The target is the bacterial protein EF0068, and a small helical binder was redesigned against it one replacement at a time.

Target sequence: MFNLFKNKKQEGISITAPCSGRIIPISEVNDPIFSKKVLGEGFAVVPEGNKIYAPLTGRIEAVFPTKHAISIKSDADIEYLIHIGIDTVELEGKPFSIFVNAGEKVTTETLLAEVDFDQIKQAGKDPSVIVVFTKPEQVNEVILNSYTTIYGDSCGKIIL

Starting binder sequence: GNEEIFRKIKEAGEFAKAERYKAILWVALKNFVEAKRSGALSEEDLGELYEILVDAALSLAEDKEKIREIVRSSKDEEDAALRLAEYFKKH

The predicted pose of the binder on its target:
Amino acid sequence: MFNLFKNKKQEGISITAPCSGRIIPISEVNDPIFSKKVLGEGFAVVPEGNKIYAPLTGRIEAVFPTKHAISIKSDADIEYLIHIGIDTVELEGKPFSIFVNAGEKVTTETLLAEVDFDQIKQAGKDPSVIVVFTKPEQVNEVILNSYTTIYGDSCGKIIL
Amino acid sequence: GNEEIFRKIKEAGEFAKAERYKAILWVALKNFVEAKRSGALSEEDLGELYEILVDAALSLAEDKEKIREIVRSSKDEEDAALRLAEYFKKH
Repeated sequence: MFNLFKNKKQEGISITAPCSGRIIPISEVNDPIFSKKVLGEGFAVVPEGNKIYAPLTGRIEAVFPTKHAISIKSDADIEYLIHIGIDTVELEGKPFSIFVNAGEKVTTETLLAEVDFDQIKQAGKDPSVIVVFTKPEQVNEVILNSYTTIYGDSCGKIIL
Repeated sequence: GNEEIFRKIKEAGEFAKAERYKAILWVALKNFVEAKRSGALSEEDLGELYEILVDAALSLAEDKEKIREIVRSSKDEEDAALRLAEYFKKH
């Protein structure tokens, strides 16, 4: 069984969509901290719904005070951030209703948040829901398998 | 490699300061701690990153004296980074 850990970086782990909408690669996000992968590999959804779910089952590490971002560590030790909108830290949490706390276990079926995307758009901000895999060199590729998605559906996989 | 780990932590710290993003600083601080624990970076590289992250923390915090207290009272850079990360998780 010596090959098990030599193949670990090549295995795909299925991910689910954090919200319903149109999937775009991280490179198309209109903010260089995301599109240049400063924070890591990822993808985004241009939302058509208002509910946010976890792409991978795990545990909440942080819910930031401005409520625009949630950090999660998966059961497979994959570290990721759900970042709701671009420059939405400036809205001081107003569009966001967060239903989870740090330390809480979550599944891909756990409602993490509800978001008033109309409020985000009326503030002149991009509402895209961004998933980034924040641990350096942990996720080497994100493979997306559709251009539209419904929350909780498989939308692609990550390569370690 | 180790150069990529260094660069990503540095860039995240610098972006967090420039864009005033506390959550990004938290990510950078957590990744700094992991890099130190894993031995992925030299002590020289860790020292450079530490200075960048403390500078970002002083810039972003509303209570700069609390940041200075954390830095002064911590037993080492790892302890300081963990305590700074906890600060920005809550503030």

Every complex described here was modeled by computer, and every binding outcome is a prediction drawn from those models, not a laboratory measurement.

The first variant put leucine in place of Asn31, in the binder's second helix. In the starting design, which was the first working design, the Asn31 side chain hydrogen-bonded to the backbone of the target's Thr134 and packed against its Pro136. Toward the target, the leucine variant was predicted to be a much weaker binder, and the working design stayed as it was. The model gave no reliable placement for it, so there were no new contacts to read. Leucine is close to asparagine in size but cannot hydrogen-bond, which probably hurt beside an exposed backbone.

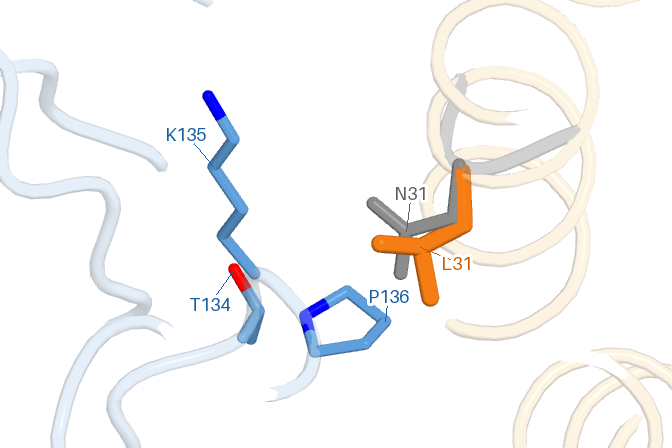
Leucine in place of Asn31, with the old side chain in gray, the new one in orange and the target's Thr134, Lys135 and Pro136 in blue, laid onto the earlier pose. Each close-up shows one of several predicted models, with close polar atoms joined by dashes; only those that persist from model to model count as bonds in the text.

The next variant carried proline in place of Lys89, in the last helix. The lysine side chain hydrogen-bonded to the backbone of the target's Glu61 and lay against Ala62. The interface after this replacement was predicted to be far less stable, so Lys89 was kept. Again the binder could not be placed with confidence. Proline has no long polar side chain and tends to disrupt helices; either could account for the loss.

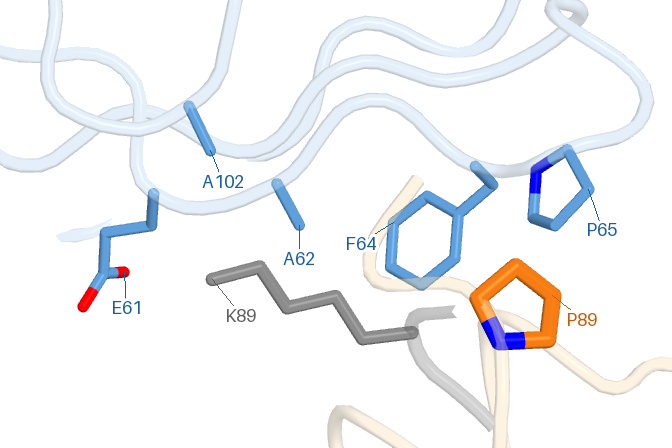
Proline in place of Lys89, laid onto the earlier pose near the target's Glu61, Ala62, Phe64, Pro65 and Ala102.

One position earlier, histidine was tried in place of Phe88. The phenylalanine sat at the rim, making only marginal contact with the target's Phe64. With histidine there, binding was predicted to stay about flat, and the working design did not change. The new ring grazed the target's Phe64 and Pro65 just as lightly. A side chain with so little contact probably has little to lose or gain.

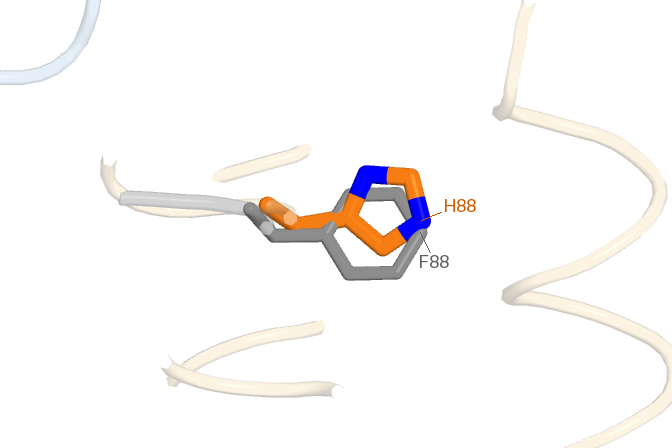
Histidine in place of Phe88, where no target residue is close enough to be drawn.

Serine in place of Trp26 came next, in the middle of the second helix. The tryptophan covered a broad patch of the target: Glu61, Ala62, Phe64 and Ser71. The binding call for this variant was a predicted weakening relative to the working design, which therefore kept its tryptophan. No dependable pose came out of the model. Serine is small and polar, so it presumably left much of that patch uncovered.

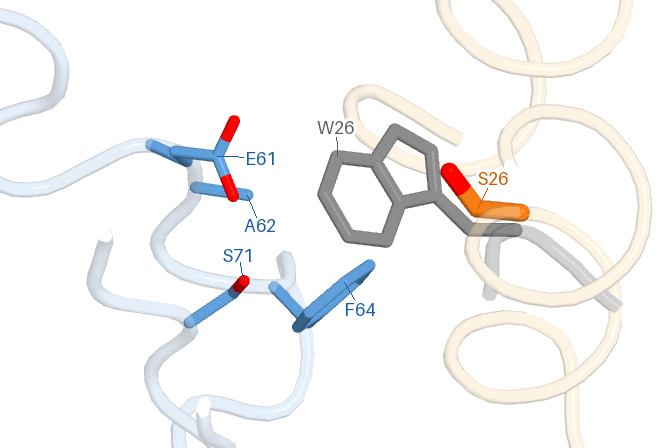
Serine in place of Trp26, laid onto the earlier pose beside the target's Glu61, Ala62, Phe64 and Ser71.

Attention then returned to Lys89, this time with arginine in its place. The lysine's contacts were those already described, a hydrogen bond to the backbone of the target's Glu61 and packing on Ala62. Under this replacement, predicted binding was essentially unaffected, and lysine was retained. Arginine still packed on Ala62 but no longer made the hydrogen bond. Another long, positively charged side chain seems to be tolerated here, and that one hydrogen bond does not look decisive.

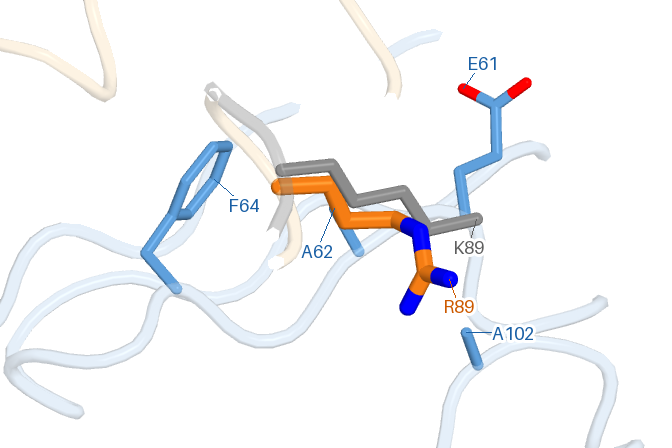
Arginine in place of Lys89, with the target's Glu61, Ala62, Phe64 and Ala102.

Another variant placed arginine in place of Ala23, near the start of the second helix, where the small alanine packed against the target's Phe64. Toward the target it was predicted to be a much weaker binder, and Ala23 stayed. The model offered no trustworthy arrangement of the new side chain. A likely reason is bulk and charge: arginine is far larger than alanine, and the space beside Phe64 appears to be tight.

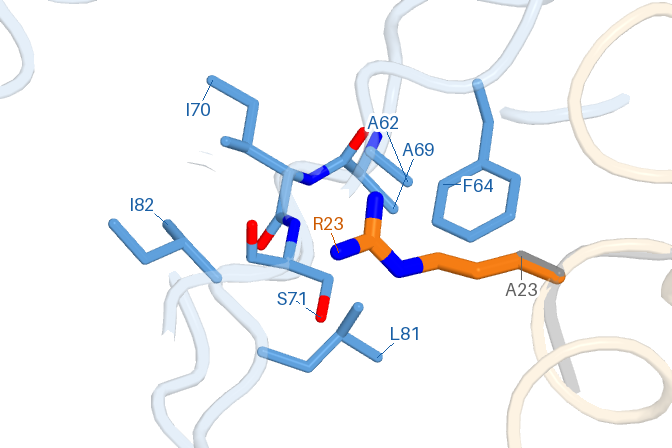
Arginine in place of Ala23, laid onto the earlier pose among the target's Ala62, Phe64, Ala69, Ile70, Ser71, Leu81 and Ile82.

Alanine was then tried in place of Glu34, toward the end of the second helix. This glutamate sat near the target's Glu79, two negative charges close together. The interface after the replacement was predicted to be about as stable as before, so the glutamate remained. The alanine made no lasting contact with the target. Removing an apparent repulsion might have been expected to help; the contacts do not show why it didn't.

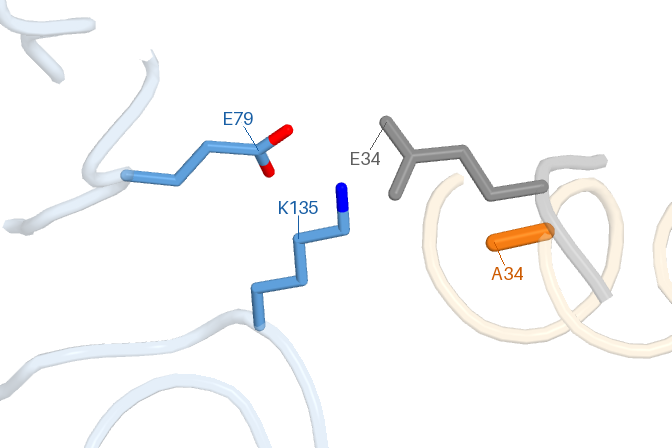
Alanine in place of Glu34, with the target's Glu79 and Lys135.

In the first helix, arginine was put in place of Glu19, a residue with no steady contact to the target. With this replacement, binding was predicted to go up, and the variant became the working design. Arg19 formed salt bridges with the target's Asp31 and Asp87, while the binder's Tyr21 gained a hydrogen bond to Asp31 and packing on Ile33. Exchanging a negative charge for a positive one next to two aspartates is the probable source of the gain.

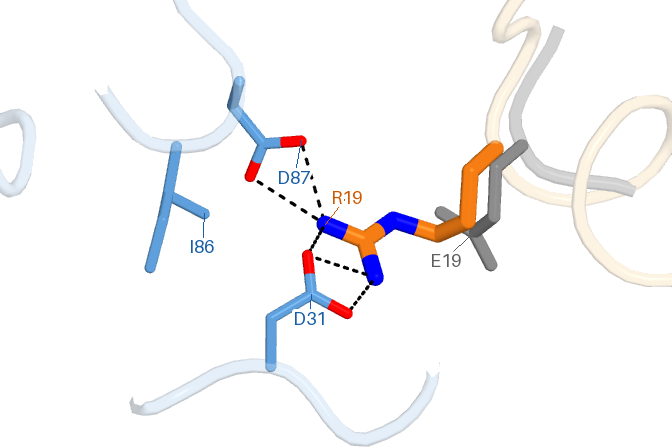
Arginine in place of Glu19, with the target's Asp31, Ile86 and Asp87.

With Arg19 in place, alanine was tested in place of Phe15, one helical turn earlier. The phenylalanine packed on the target's Pro32, Ile33 and Val38. The binding call was a prediction of no real change relative to the working design, and Phe15 was kept. Alanine touched only Ile33. The lost ring contacts seem to have contributed little to the predicted binding.

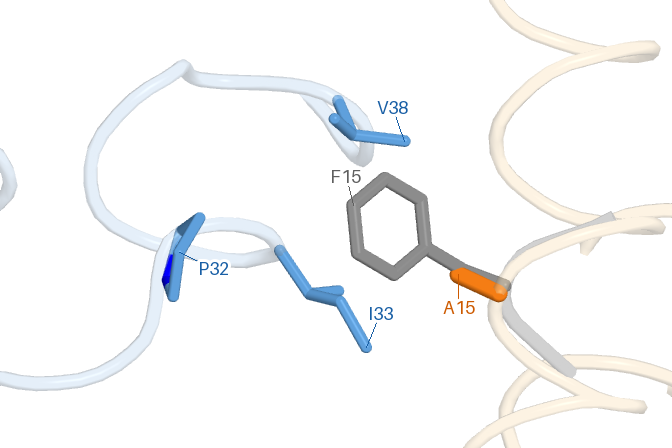
Alanine in place of Phe15, with the target's Pro32, Ile33 and Val38.

Trp26 was revisited with phenylalanine in its place. The tryptophan still rested on the target's Glu61, Ala62, Phe64 and Ser71. Under this replacement, predicted binding was much the same, and tryptophan stayed. Phenylalanine held on to Glu61 and Phe64, while the binder's Lys30 gained packing on Glu61 and a salt bridge with Glu79. A smaller aromatic ring appears sufficient here, where serine was not.

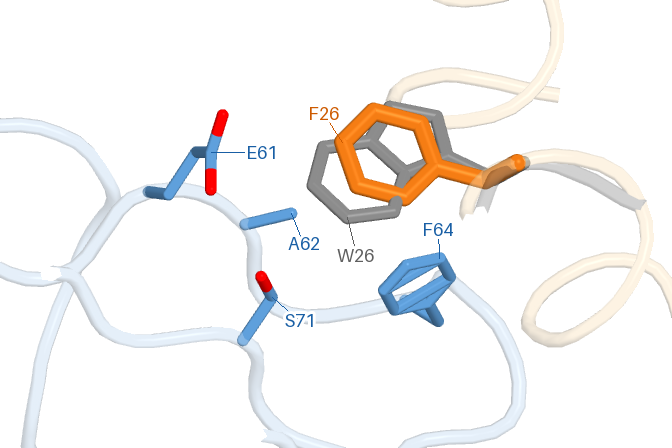
Phenylalanine in place of Trp26, with the target's Glu61, Ala62, Phe64 and Ser71.

At position 31, glutamine now took the place of Asn31, whose side chain still hydrogen-bonded to the backbone of the target's Thr134 and packed on Pro136. Toward the target, this variant was predicted to be the stronger binder, and it became the working design. Gln31 kept both contacts and added a hydrogen bond to the backbone of Leu39. Elsewhere, the binder's Lys8 gained a hydrogen bond to the backbone of Lys37 and packing on Val38, while Gly1 lost its backbone hydrogen bond to Glu137 and Tyr21 its bond to Asp31. Glutamine keeps the same polar group on a longer side chain, which may explain the extra reach.

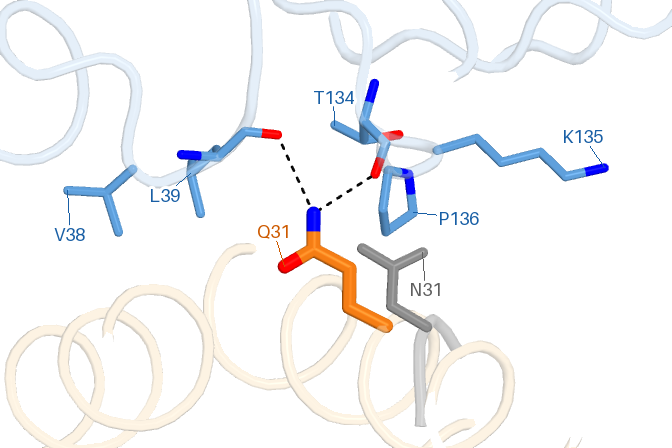
Glutamine in place of Asn31, with the target's Val38, Leu39, Thr134, Lys135 and Pro136.

Next, aspartate was placed in place of Tyr21, in the loop between the first two helices. The tyrosine hydrogen-bonded to the target's Asp87 and packed on Asp87 and Val89. The interface after the replacement was predicted to be far more stable, and this variant became the working design. Asp21 hydrogen-bonded to the target's His68 and His83 and packed on His68 and Val89. A small acidic side chain probably suits a pair of histidines better than a bulky phenol does.

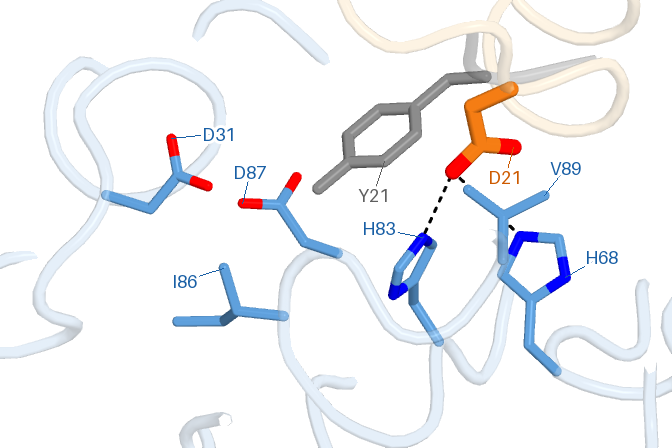
Aspartate in place of Tyr21, with the target's Asp31, His68, His83, Ile86, Asp87 and Val89.

Leucine was then tried in place of Ile24, in the second helix, which packed on the target's Ile33 and Leu39. With leucine there, binding was predicted to remain about level, and isoleucine was kept. The leucine touched Ile33 but not Leu39. The two side chains are equally greasy and similar in size, so a small effect is unsurprising.

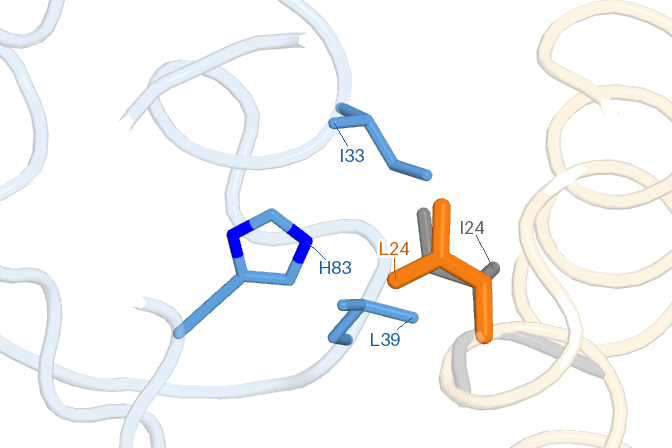
Leucine in place of Ile24, with the target's Ile33, Leu39 and His83.

Near the start of the first helix, asparagine was tested in place of Ile5, which only brushed the target's Glu137. The binding call was again a predicted result close to that of the working design, which was left alone. Asparagine made an equally faint contact, now with Pro136. Peripheral positions like this one seem to carry little weight.

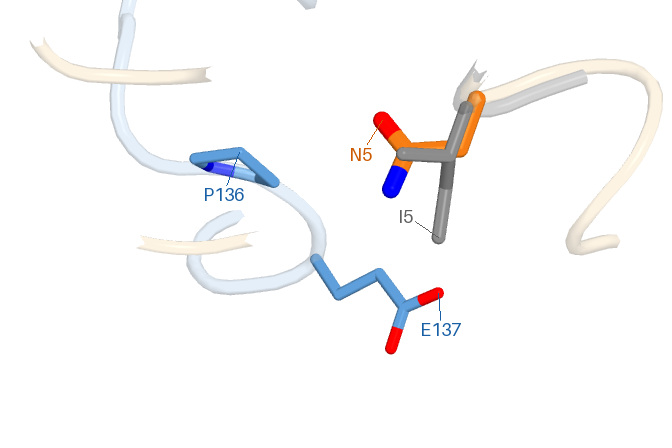
Asparagine in place of Ile5, with the target's Pro136 and Glu137.

Phenylalanine in place of Trp26 was tried once more, now alongside Arg19, Asp21 and Gln31. The tryptophan packed on the target's Glu61, Phe64 and Ser71. Under this replacement, predicted binding was again practically unaffected, and tryptophan remained. Phenylalanine kept Glu61 and Phe64, and the binder's Glu34 came to pack on Lys135. The aromatic character shared by both side chains seems to be what counts.

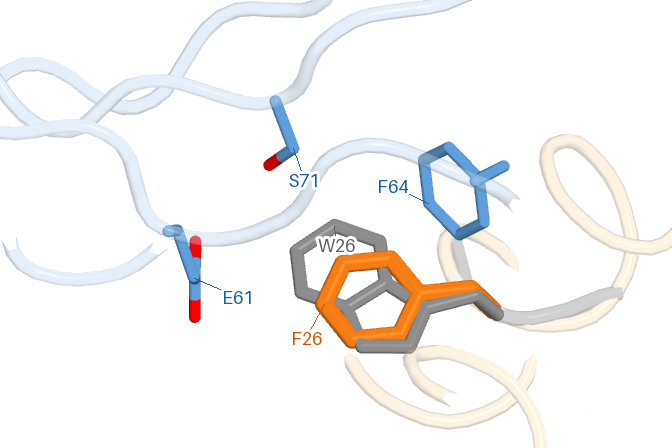
Phenylalanine in place of Trp26 in the later design, with the target's Glu61, Phe64 and Ser71.

Alanine in place of Phe15 was also repeated in this newer setting, where the phenylalanine packed only on the target's Ile33. Toward the target, the variant was predicted to be neither clearly stronger nor clearly weaker, so Phe15 stayed. Alanine still met Ile33. Arg19 gained packing on Ile33 but lost its salt bridge with Asp87, and Ile24 let go of Ile33. Why these shifts left the prediction level is not evident from the contacts.

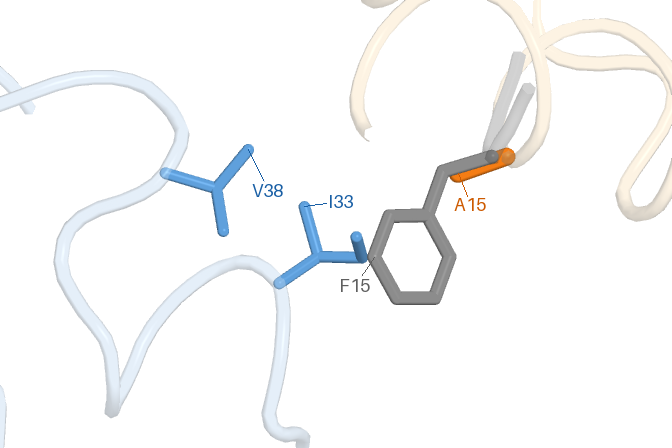
Alanine in place of Phe15 in the later design, with the target's Ile33 and Val38.

The last variant went the other way in size, with tryptophan in place of Phe15, which still packed on the target's Ile33. The interface was predicted to be about as stable as before, and phenylalanine was kept. Tryptophan reached Pro32 as well as Ile33. Small or large, the side chain here seems to matter little.

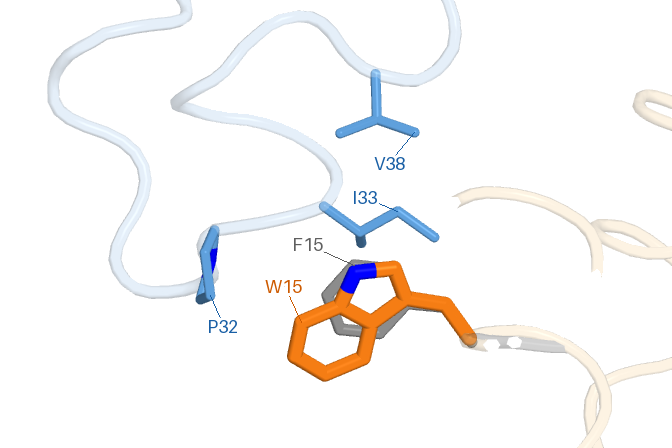
Tryptophan in place of Phe15, with the target's Pro32, Ile33 and Val38.

The best design overall was therefore the one carrying Arg19, Gln31 and Asp21, predicted to bind far more strongly than the starting design.

Final binder sequence: GNEEIFRKIKEAGEFAKARRDKAILWVALKQFVEAKRSGALSEEDLGELYEILVDAALSLAEDKEKIREIVRSSKDEEDAALRLAEYFKKH

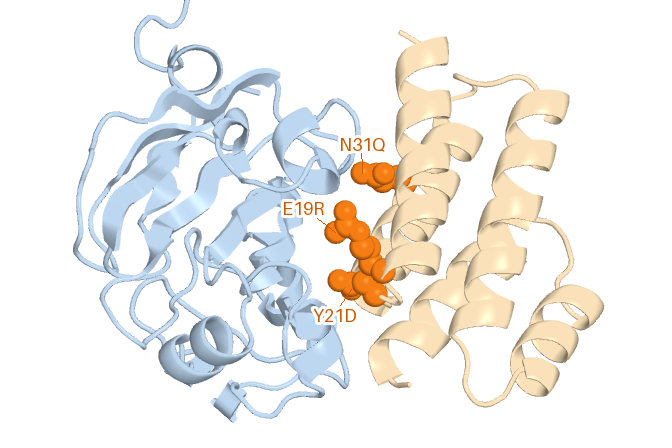
The whole final complex, with the target in pale blue, the binder in pale orange and the side chains that differ from the start as orange spheres.

Taken together, the predictions favor a binder that answers this target's surface chemistry piece by piece. Near the target's Asp31 and Asp87, they favor a positive charge, as at Arg19. Beside His68 and His83, they favor a small acidic side chain, as at Asp21, the replacement with the largest predicted gain. At position 31, facing the backbone of Leu39 and Thr134, they favor a polar side chain that can hydrogen-bond, with glutamine ahead of asparagine and greasy leucine to be avoided.

Over Glu61 and Phe64, position 26 calls for an aromatic ring; tryptophan and phenylalanine scored alike, while serine lost ground. Position 23, against Phe64, should stay small, since arginine fared badly there. Position 89 accepts lysine or arginine but not proline. Positions 5, 15 and 88 tolerated every replacement tried, as did 24 with its single, conservative change, so they look like poor places to seek large gains. Glu34 is less clear: its closeness to the target's Glu79 looks unfavorable, yet removing the charge brought no predicted benefit. Other contacts, such as the salt bridge between the binder's Lys30 and the target's Glu61, were never tested by replacement, so their importance remains open.